A tyrosine on a loop, just beyond a tryptophan and a glutamine, is the landmark of this site. The target is an antitoxin SocA-like Panacea domain-containing protein from the Terrabacteria group, and the designs are a ranked series of variants of an 83-residue minibinder. All structures and effects on binding were computed, and none was measured at the bench.

Target: MTEKKYLTTVENIIALMKEEIENISPLRLQKTLYFLFAYYGASYGQLYKSKEYEVSQNESLNLPEYLFDAKFEAWQYGPVIREVYMNNKHSLDYNDIDFSMSNFEIEDKTMQQEITEYLREIIRSTLKISDFGLVERSHEDEEWKNNITQQEVMKNDGIINEYIELVNA

Starting binder: SSSNLSPAAQEYLERMRRQFIEDLVREFAPDDPALAALARELLEEFGIALKESLAEQGQSPDQIPSWFAFELNDKMQEIKRAQ

Modelled complex:
Amino acid sequence: MTEKKYLTTVENIIALMKEEIENISPLRLQKTLYFLFAYYGASYGQLYKSKEYEVSQNESLNLPEYLFDAKFEAWQYGPVIREVYMNNKHSLDYNDIDFSMSNFEIEDKTMQQEITEYLREIIRSTLKISDFGLVERSHEDEEWKNNITQQEVMKNDGIINEYIELVNA
Amino acid sequence: SSSNLSPAAQEYLERMRRQFIEDLVREFAPDDPALAALARELLEEFGIALKESLAEQGQSPDQIPSWFAFELNDKMQEIKRAQ
């Protein structure tokens, strides 16, 4: 019947980012959300769709396909979730919540911890790169290139499919 | 800040301001002369006002380039729609 499509909310992930990054710039906010979405989908969400995953997993384990419900638009300086942009622009205390693994749509506590550590590793990797460096990296992705002319919505599976090659190398 | 700075100090501050703008323009438009010209014009015209607005909102001035990138994106789309 109903399958869990989303692991958590974008707001919960922003709260996780705030644990690792002090005073997140608006460019860094959007680019890091994009990379987290792409890497989760490629590393964990792809397994959700695999027949091999269904055979090998515990019946109580169910990995959501996507990190959160995302609608990335291709803007000049990389992918942007418009709703996050508007909320961040209009509110000084936007997203003032605490991160919680209990908001994850999976029951396995070990898996919750594993995914959280993976997401933290990605966040920490972005800190080694400047805001505009992250922008330039996002410009390399075909899904952004294909949608930038009219600043259209990027296809979530298109984003994830490019990152499968990166996580399997 | 003092409006009665020596001519040498005024010249130094102006060079630093120009360098700051050109550094940002290189980040906004490394290979696009038309975009670079637009970015430079907007930074000259609105950079101080944006800095003051962000300060009033409690935002760090270090975030000016990040917010300015979104202003530049909006301006580009306005120009495209007008054509």

That tyrosine is target Y77. In the starting complex, binder helix 1 touched it and target F132, while helix 3 made most of the contacts, from target N23 and P26 across Y85 and W75 to Q151. Each design was made from the best one so far, which I call the template.

The first design carried F70→L in helix 3, where the phenylalanine lay among target P26, L27, W75, V80 and Y85. With this edit introduced, binding was predicted to weaken. Leucine kept all those neighbors except V80, but the binder shifted and its A69 left target L27. The smaller side chain may have filled this hydrophobic patch less well in the starting context.

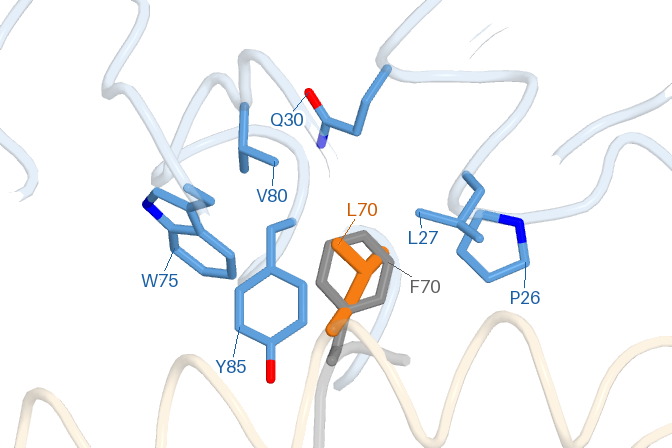
Binder F70→L beside target P26, L27, W75, V80 and Y85, with the old side chain gray, the new one orange and target residues blue. In every panel, a dashed line is a polar contact in that particular model; the discussion ignores those that don't recur across predictions.

L72→Y changed a helix 3 leucine that rested against target Y77. Relative to the template, it weakened the predicted association. The new tyrosine found no stable partner, and binder A69 lost target L27, so the longer, more polar ring probably could not sit where leucine had.

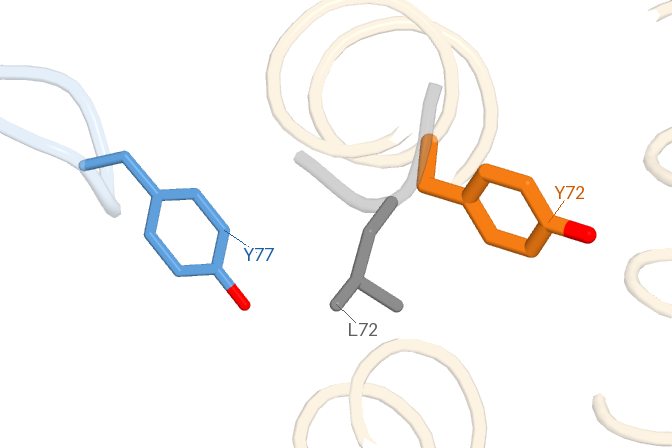
Binder L72→Y next to target Y77.

E27→T replaced a helix 1 glutamate lying against target F132. The edit seemed to favor complex formation strongly in the prediction, and this design became the template. Threonine touched and hydrogen-bonded to target Q76, and binder F28 gained contact with target Q151. Trading a charge beside an aromatic ring for a short, neutral hydrogen-bonding group plausibly let helix 1 settle against the loop.

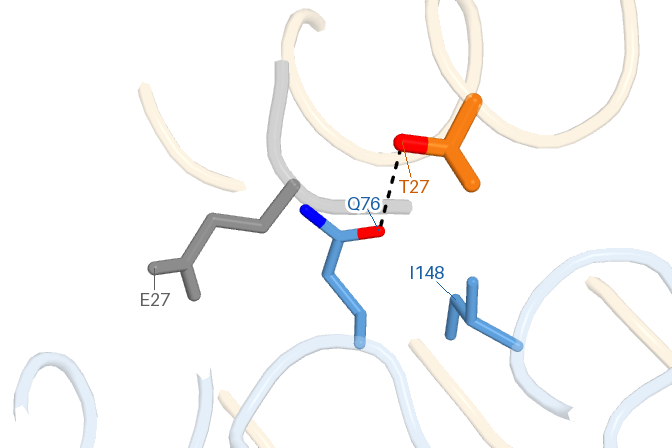
Binder E27→T near target Q76 and I148, with the old binder laid onto the new pose.

W67→V and N73→V came together in helix 3. The tryptophan had covered target P26, Y85, N88 and K89, while the asparagine touched target W75 and hydrogen-bonded to Q151 and the Q76 backbone. With both valines in place, binding was predicted to weaken greatly, and no reliable arrangement of the complex emerged. Valine offers neither a broad ring nor a polar group, so either loss could have been responsible.

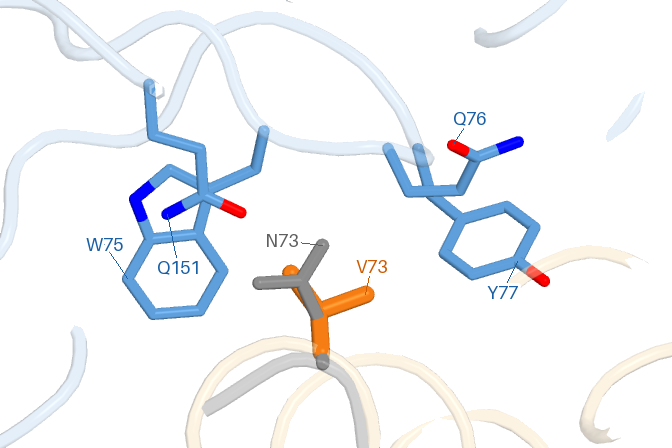
Binder N73→V near target W75, Q76, Y77 and Q151, with the variant laid onto the earlier design's pose.

E71→M removed a helix 3 glutamate that hydrogen-bonded to target Y85 and formed a salt bridge with target K89. Compared with the template, it sharply weakened the computed association. The binder could not be placed with confidence. Methionine has similar reach but no carboxylate, which suggests that the polar interactions mattered.

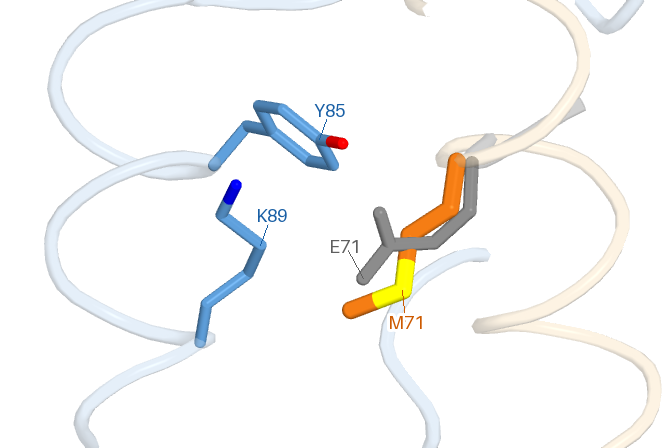
Binder E71→M beside target Y85 and K89.

F28→G took away a helix 1 ring that leaned on target Q151. This appeared to disfavor the modelled complex heavily, leaving its geometry uncertain. Glycine both removes the side chain and makes a helix more flexible, and either effect might explain the result.

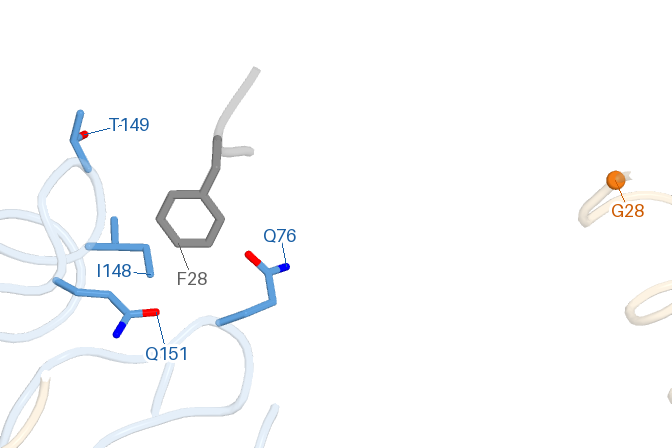
Binder F28→G near target Q76, I148, T149 and Q151, with the variant superimposed on the earlier pose.

Another design paired T27→N with S66→P. The helix 1 threonine had bonded to target Q76, and the helix 3 serine had touched target P26 and L27 while hydrogen-bonding to the L27 backbone. Once both edits were introduced, predicted binding fell steeply, with no dependable pose to inspect. Proline lacks the hydroxyl and can distort a helix, but its effect could not be separated from that of the asparagine.

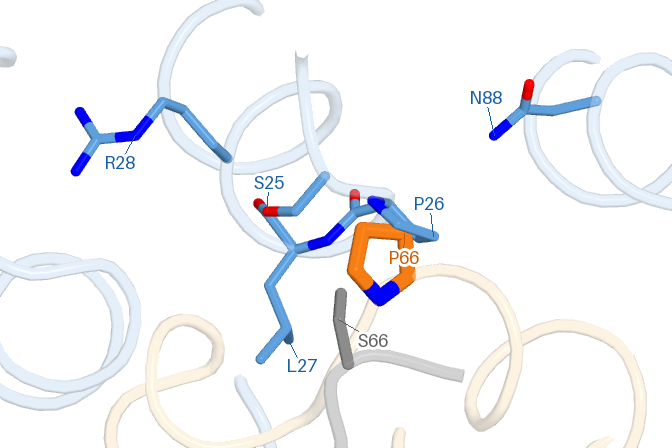
Binder S66→P near target S25, P26, L27 and R28, with the variant placed on the earlier pose.

E71→R reversed the charge of the glutamate that engaged target Y85 and K89. Relative to the template, it greatly weakened the predicted association. Arginine touched only Y85, the binder moved, and its A69 came off target L27. Repulsion from the lysine may have added to the cost of losing the carboxylate.

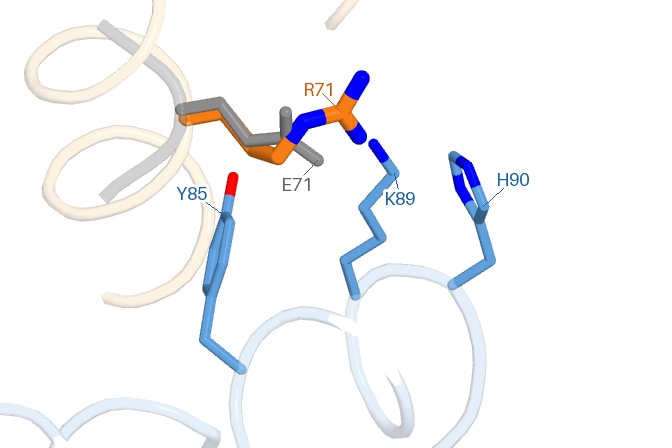
Binder E71→R with target Y85, K89 and H90.

F28→Q put an amide in place of the helix 1 ring against target Q151. It seemed to leave predicted complex formation about the same, and the template kept its phenylalanine. The glutamine and binder D23 both hydrogen-bonded to target Q76, while binder T27 lost its packing there and binder Q77 lost its bond to target Q151. Gains and losses may have cancelled, and an aromatic ring was apparently not essential here.

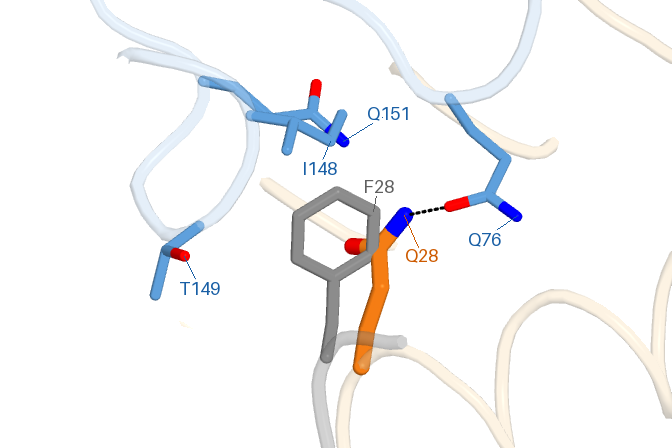
Binder F28→Q among target Q76, I148, T149 and Q151.

Q63→H and F70→W were combined in helix 3. The glutamine had touched target S25 and bonded to the backbone of target N23, and the phenylalanine occupied the patch around target W75 and Y85. With these edits in the binder, binding was expected to be much weaker. Histidine stayed beside N23 and S25 without the hydrogen bond, tryptophan reached target Y77, and binder A69 lost target L27. Crowding by the larger ring, the missing bond or both could have been the cause.

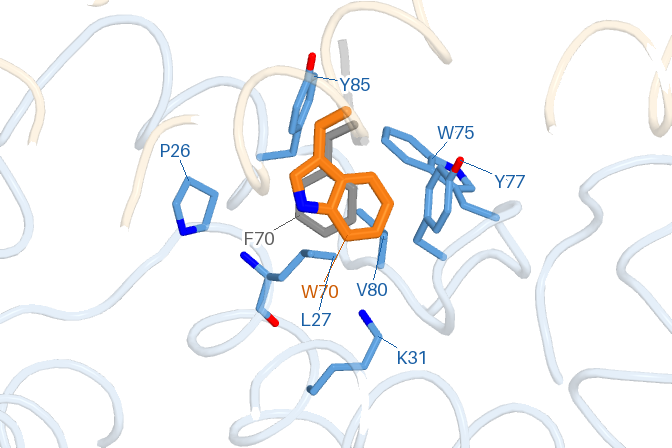
Binder F70→W among target P26, L27, W75, Y77, V80 and Y85.

L24→Y enlarged a helix 1 leucine that touched target Q76. The computed association was far weaker than the template's. Tyrosine kept that contact and added target Y77, so the contacts do not explain the drop.

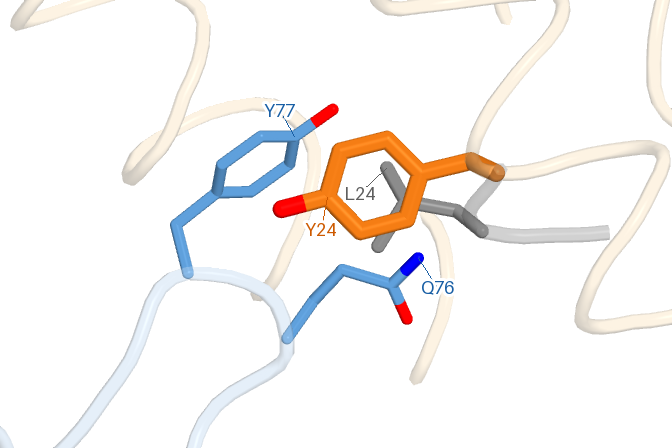
Binder L24→Y beside target Q76 and Y77.

A69→I added bulk to a helix 3 alanine tucked against target L27 and Y77. In the prediction, this seemed to disfavor complex formation strongly. Isoleucine kept both partners, but packing was lost between binder Q63 and target S25, binder S66 and target L27, and binder D74 and target Y85. The branched side chain probably propped the helix away from the surface.

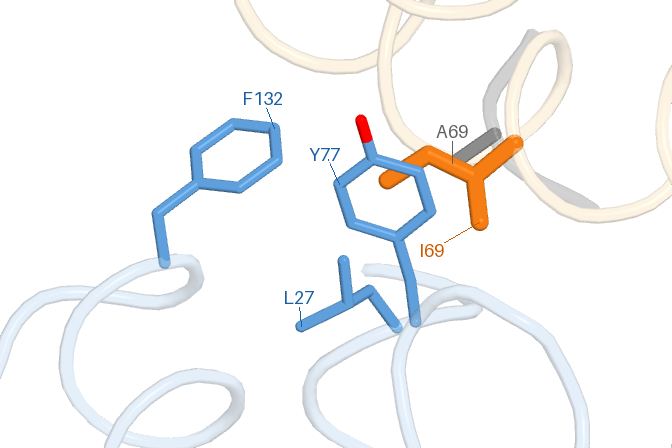
Binder A69→I with target L27, Y77 and F132.

A69→S and E71→N changed that same alanine together with the glutamate facing target Y85 and K89. When both were introduced, binding was predicted to suffer badly, and the binder had no well-defined placement. Losing the carboxylate would fit the other edits at position 71, although a hydroxyl beside target L27 might also have been costly.

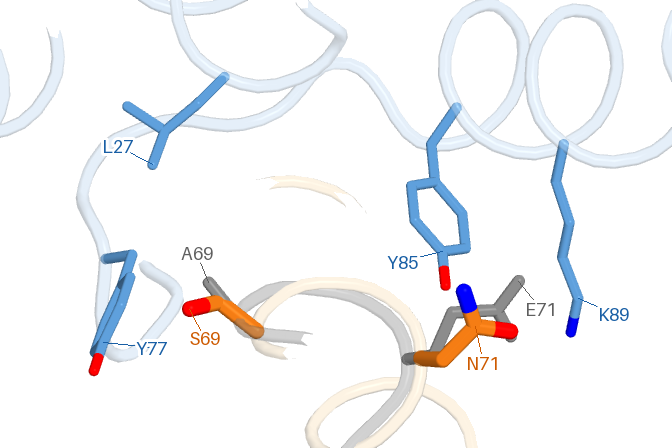
Binder A69→S and E71→N near target L27, Y77, Y85 and K89.

N73→L replaced the helix 3 asparagine that lay on target W75 and bonded to target Q151 and the Q76 backbone. Relative to the template, it severely weakened the modelled association, and no trustworthy pose remained. Leucine is similar in size but its side chain cannot hydrogen-bond, which points to the amide as the important feature.

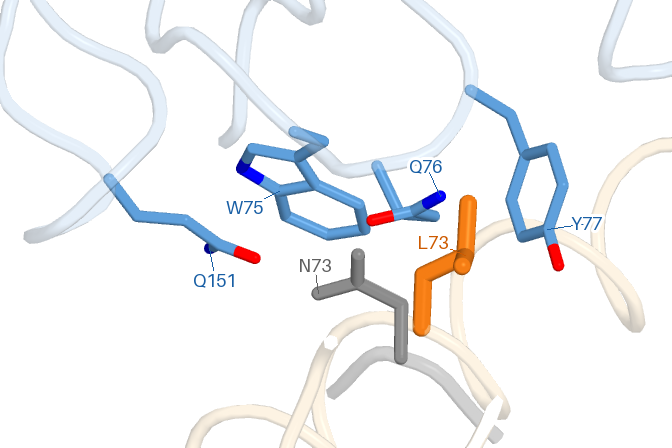
Binder N73→L near target W75, Q76, Y77 and Q151, with the variant overlaid on the earlier pose.

F20→M swapped a helix 1 ring that sat against target Y77 and F132. The edit seemed to favor the predicted complex, and it joined E27→T in the template. Methionine kept both partners. Elsewhere, binder T27 gained target I148 and binder P65 gained target F132, while binder D23 lost a bond to target Y77 and binder F28 lost its packing on target Q151. A flexible chain may have fitted the two aromatic residues more easily than a rigid ring did.

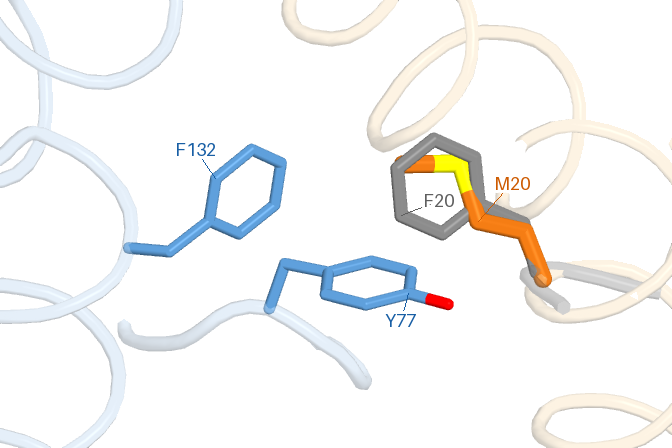
Binder F20→M beside target Y77 and F132.

P65→M and F70→L were made together in helix 3. The proline had touched target F132, and the phenylalanine had contacted target P26, L27, Q30, W75, V80 and Y85. With the pair introduced, binding was predicted to improve, and both edits were carried forward. Methionine stayed on F132, while leucine gave up Q30 and V80. Binder S66 gained a hydrogen bond to target S25 but lost its packing on L27, binder M16 left F132, and binder D23 and F28 recovered their contacts with target Y77 and Q151. Since F70→L alone had hurt the starting design, its effect may depend on the surrounding edits, or M65 may have outweighed its cost.

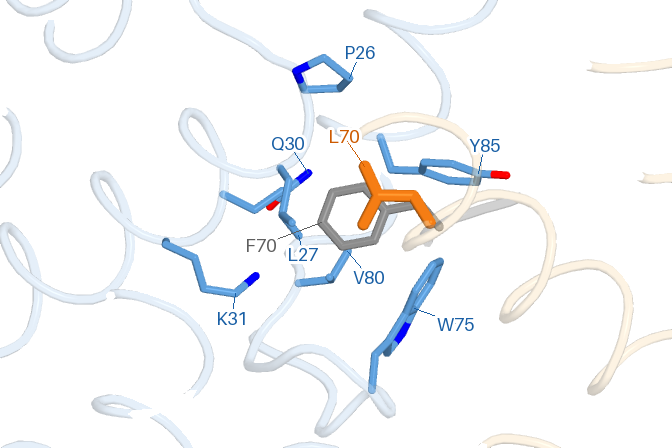
Binder F70→L among target P26, L27, Q30, W75, V80 and Y85.

F28→L and Q63→L altered a helix 1 ring lying on target I148 and Q151, and the helix 3 glutamine that met target N23 and S25. Relative to the template, they did not appreciably alter the predicted association, and neither was kept. Binder L28 retained Q151, and L63 retained S25 without the backbone bond to N23. Binder Q77 traded packing on target Q151 for a hydrogen bond to target R82, which may have offset the losses.

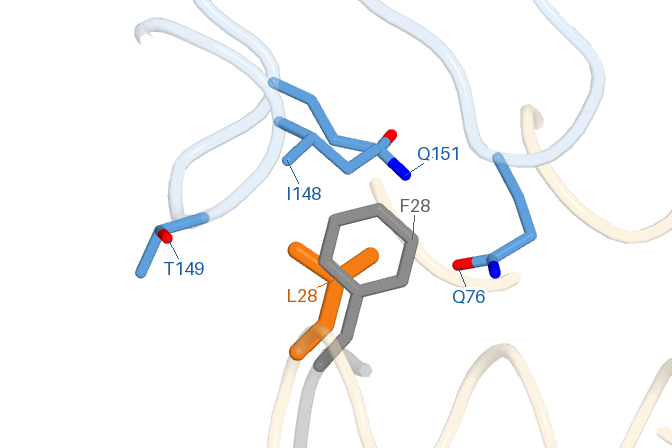
Binder F28→L near target Q76, I148, T149 and Q151.

The best design overall carried F20→M, E27→T, P65→M and F70→L. It was predicted to bind far better than the start, and its interface was modelled with confidence.

Final binder: SSSNLSPAAQEYLERMRRQMIEDLVRTFAPDDPALAALARELLEEFGIALKESLAEQGQSPDQIMSWFALELNDKMQEIKRAQ

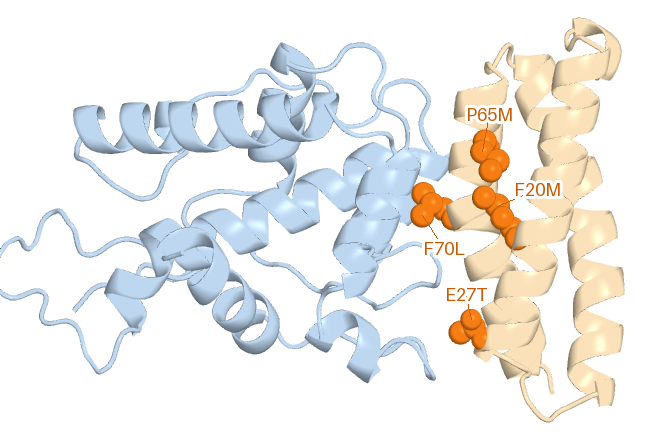
The whole final complex, with the target pale blue, the binder pale orange and side chains that differ from the start as orange spheres.

For this target, the predictions favor a closely seated helix 3 with a hydrophobic center. In the best design, binder W67 covered target P26 and Y85, a small A69 fitted against target L27 and Y77, and L70 filled the patch beside target W75, as phenylalanine had in earlier templates. Around that center they favor specific polar groups: an amide at binder position 73 for the target Q76 backbone and Q151, and a carboxylate at 71 facing target Y85 and K89. Binder S66 supplied a bond to the target L27 backbone, although it and W67 were only changed in paired edits.

On helix 1, the predictions favor threonine at 27 for target Q76 and methionine at 20 against target Y77 and F132, with M65 from helix 3 also meeting F132. Binder position 28 was more forgiving, accepting glutamine, or leucine alongside Q63→L. The changes they argue against are glycine at 28, tyrosine at 24 or 72, added bulk at 69, a hydrophobic replacement at 73, and removing or reversing the negative charge at 71.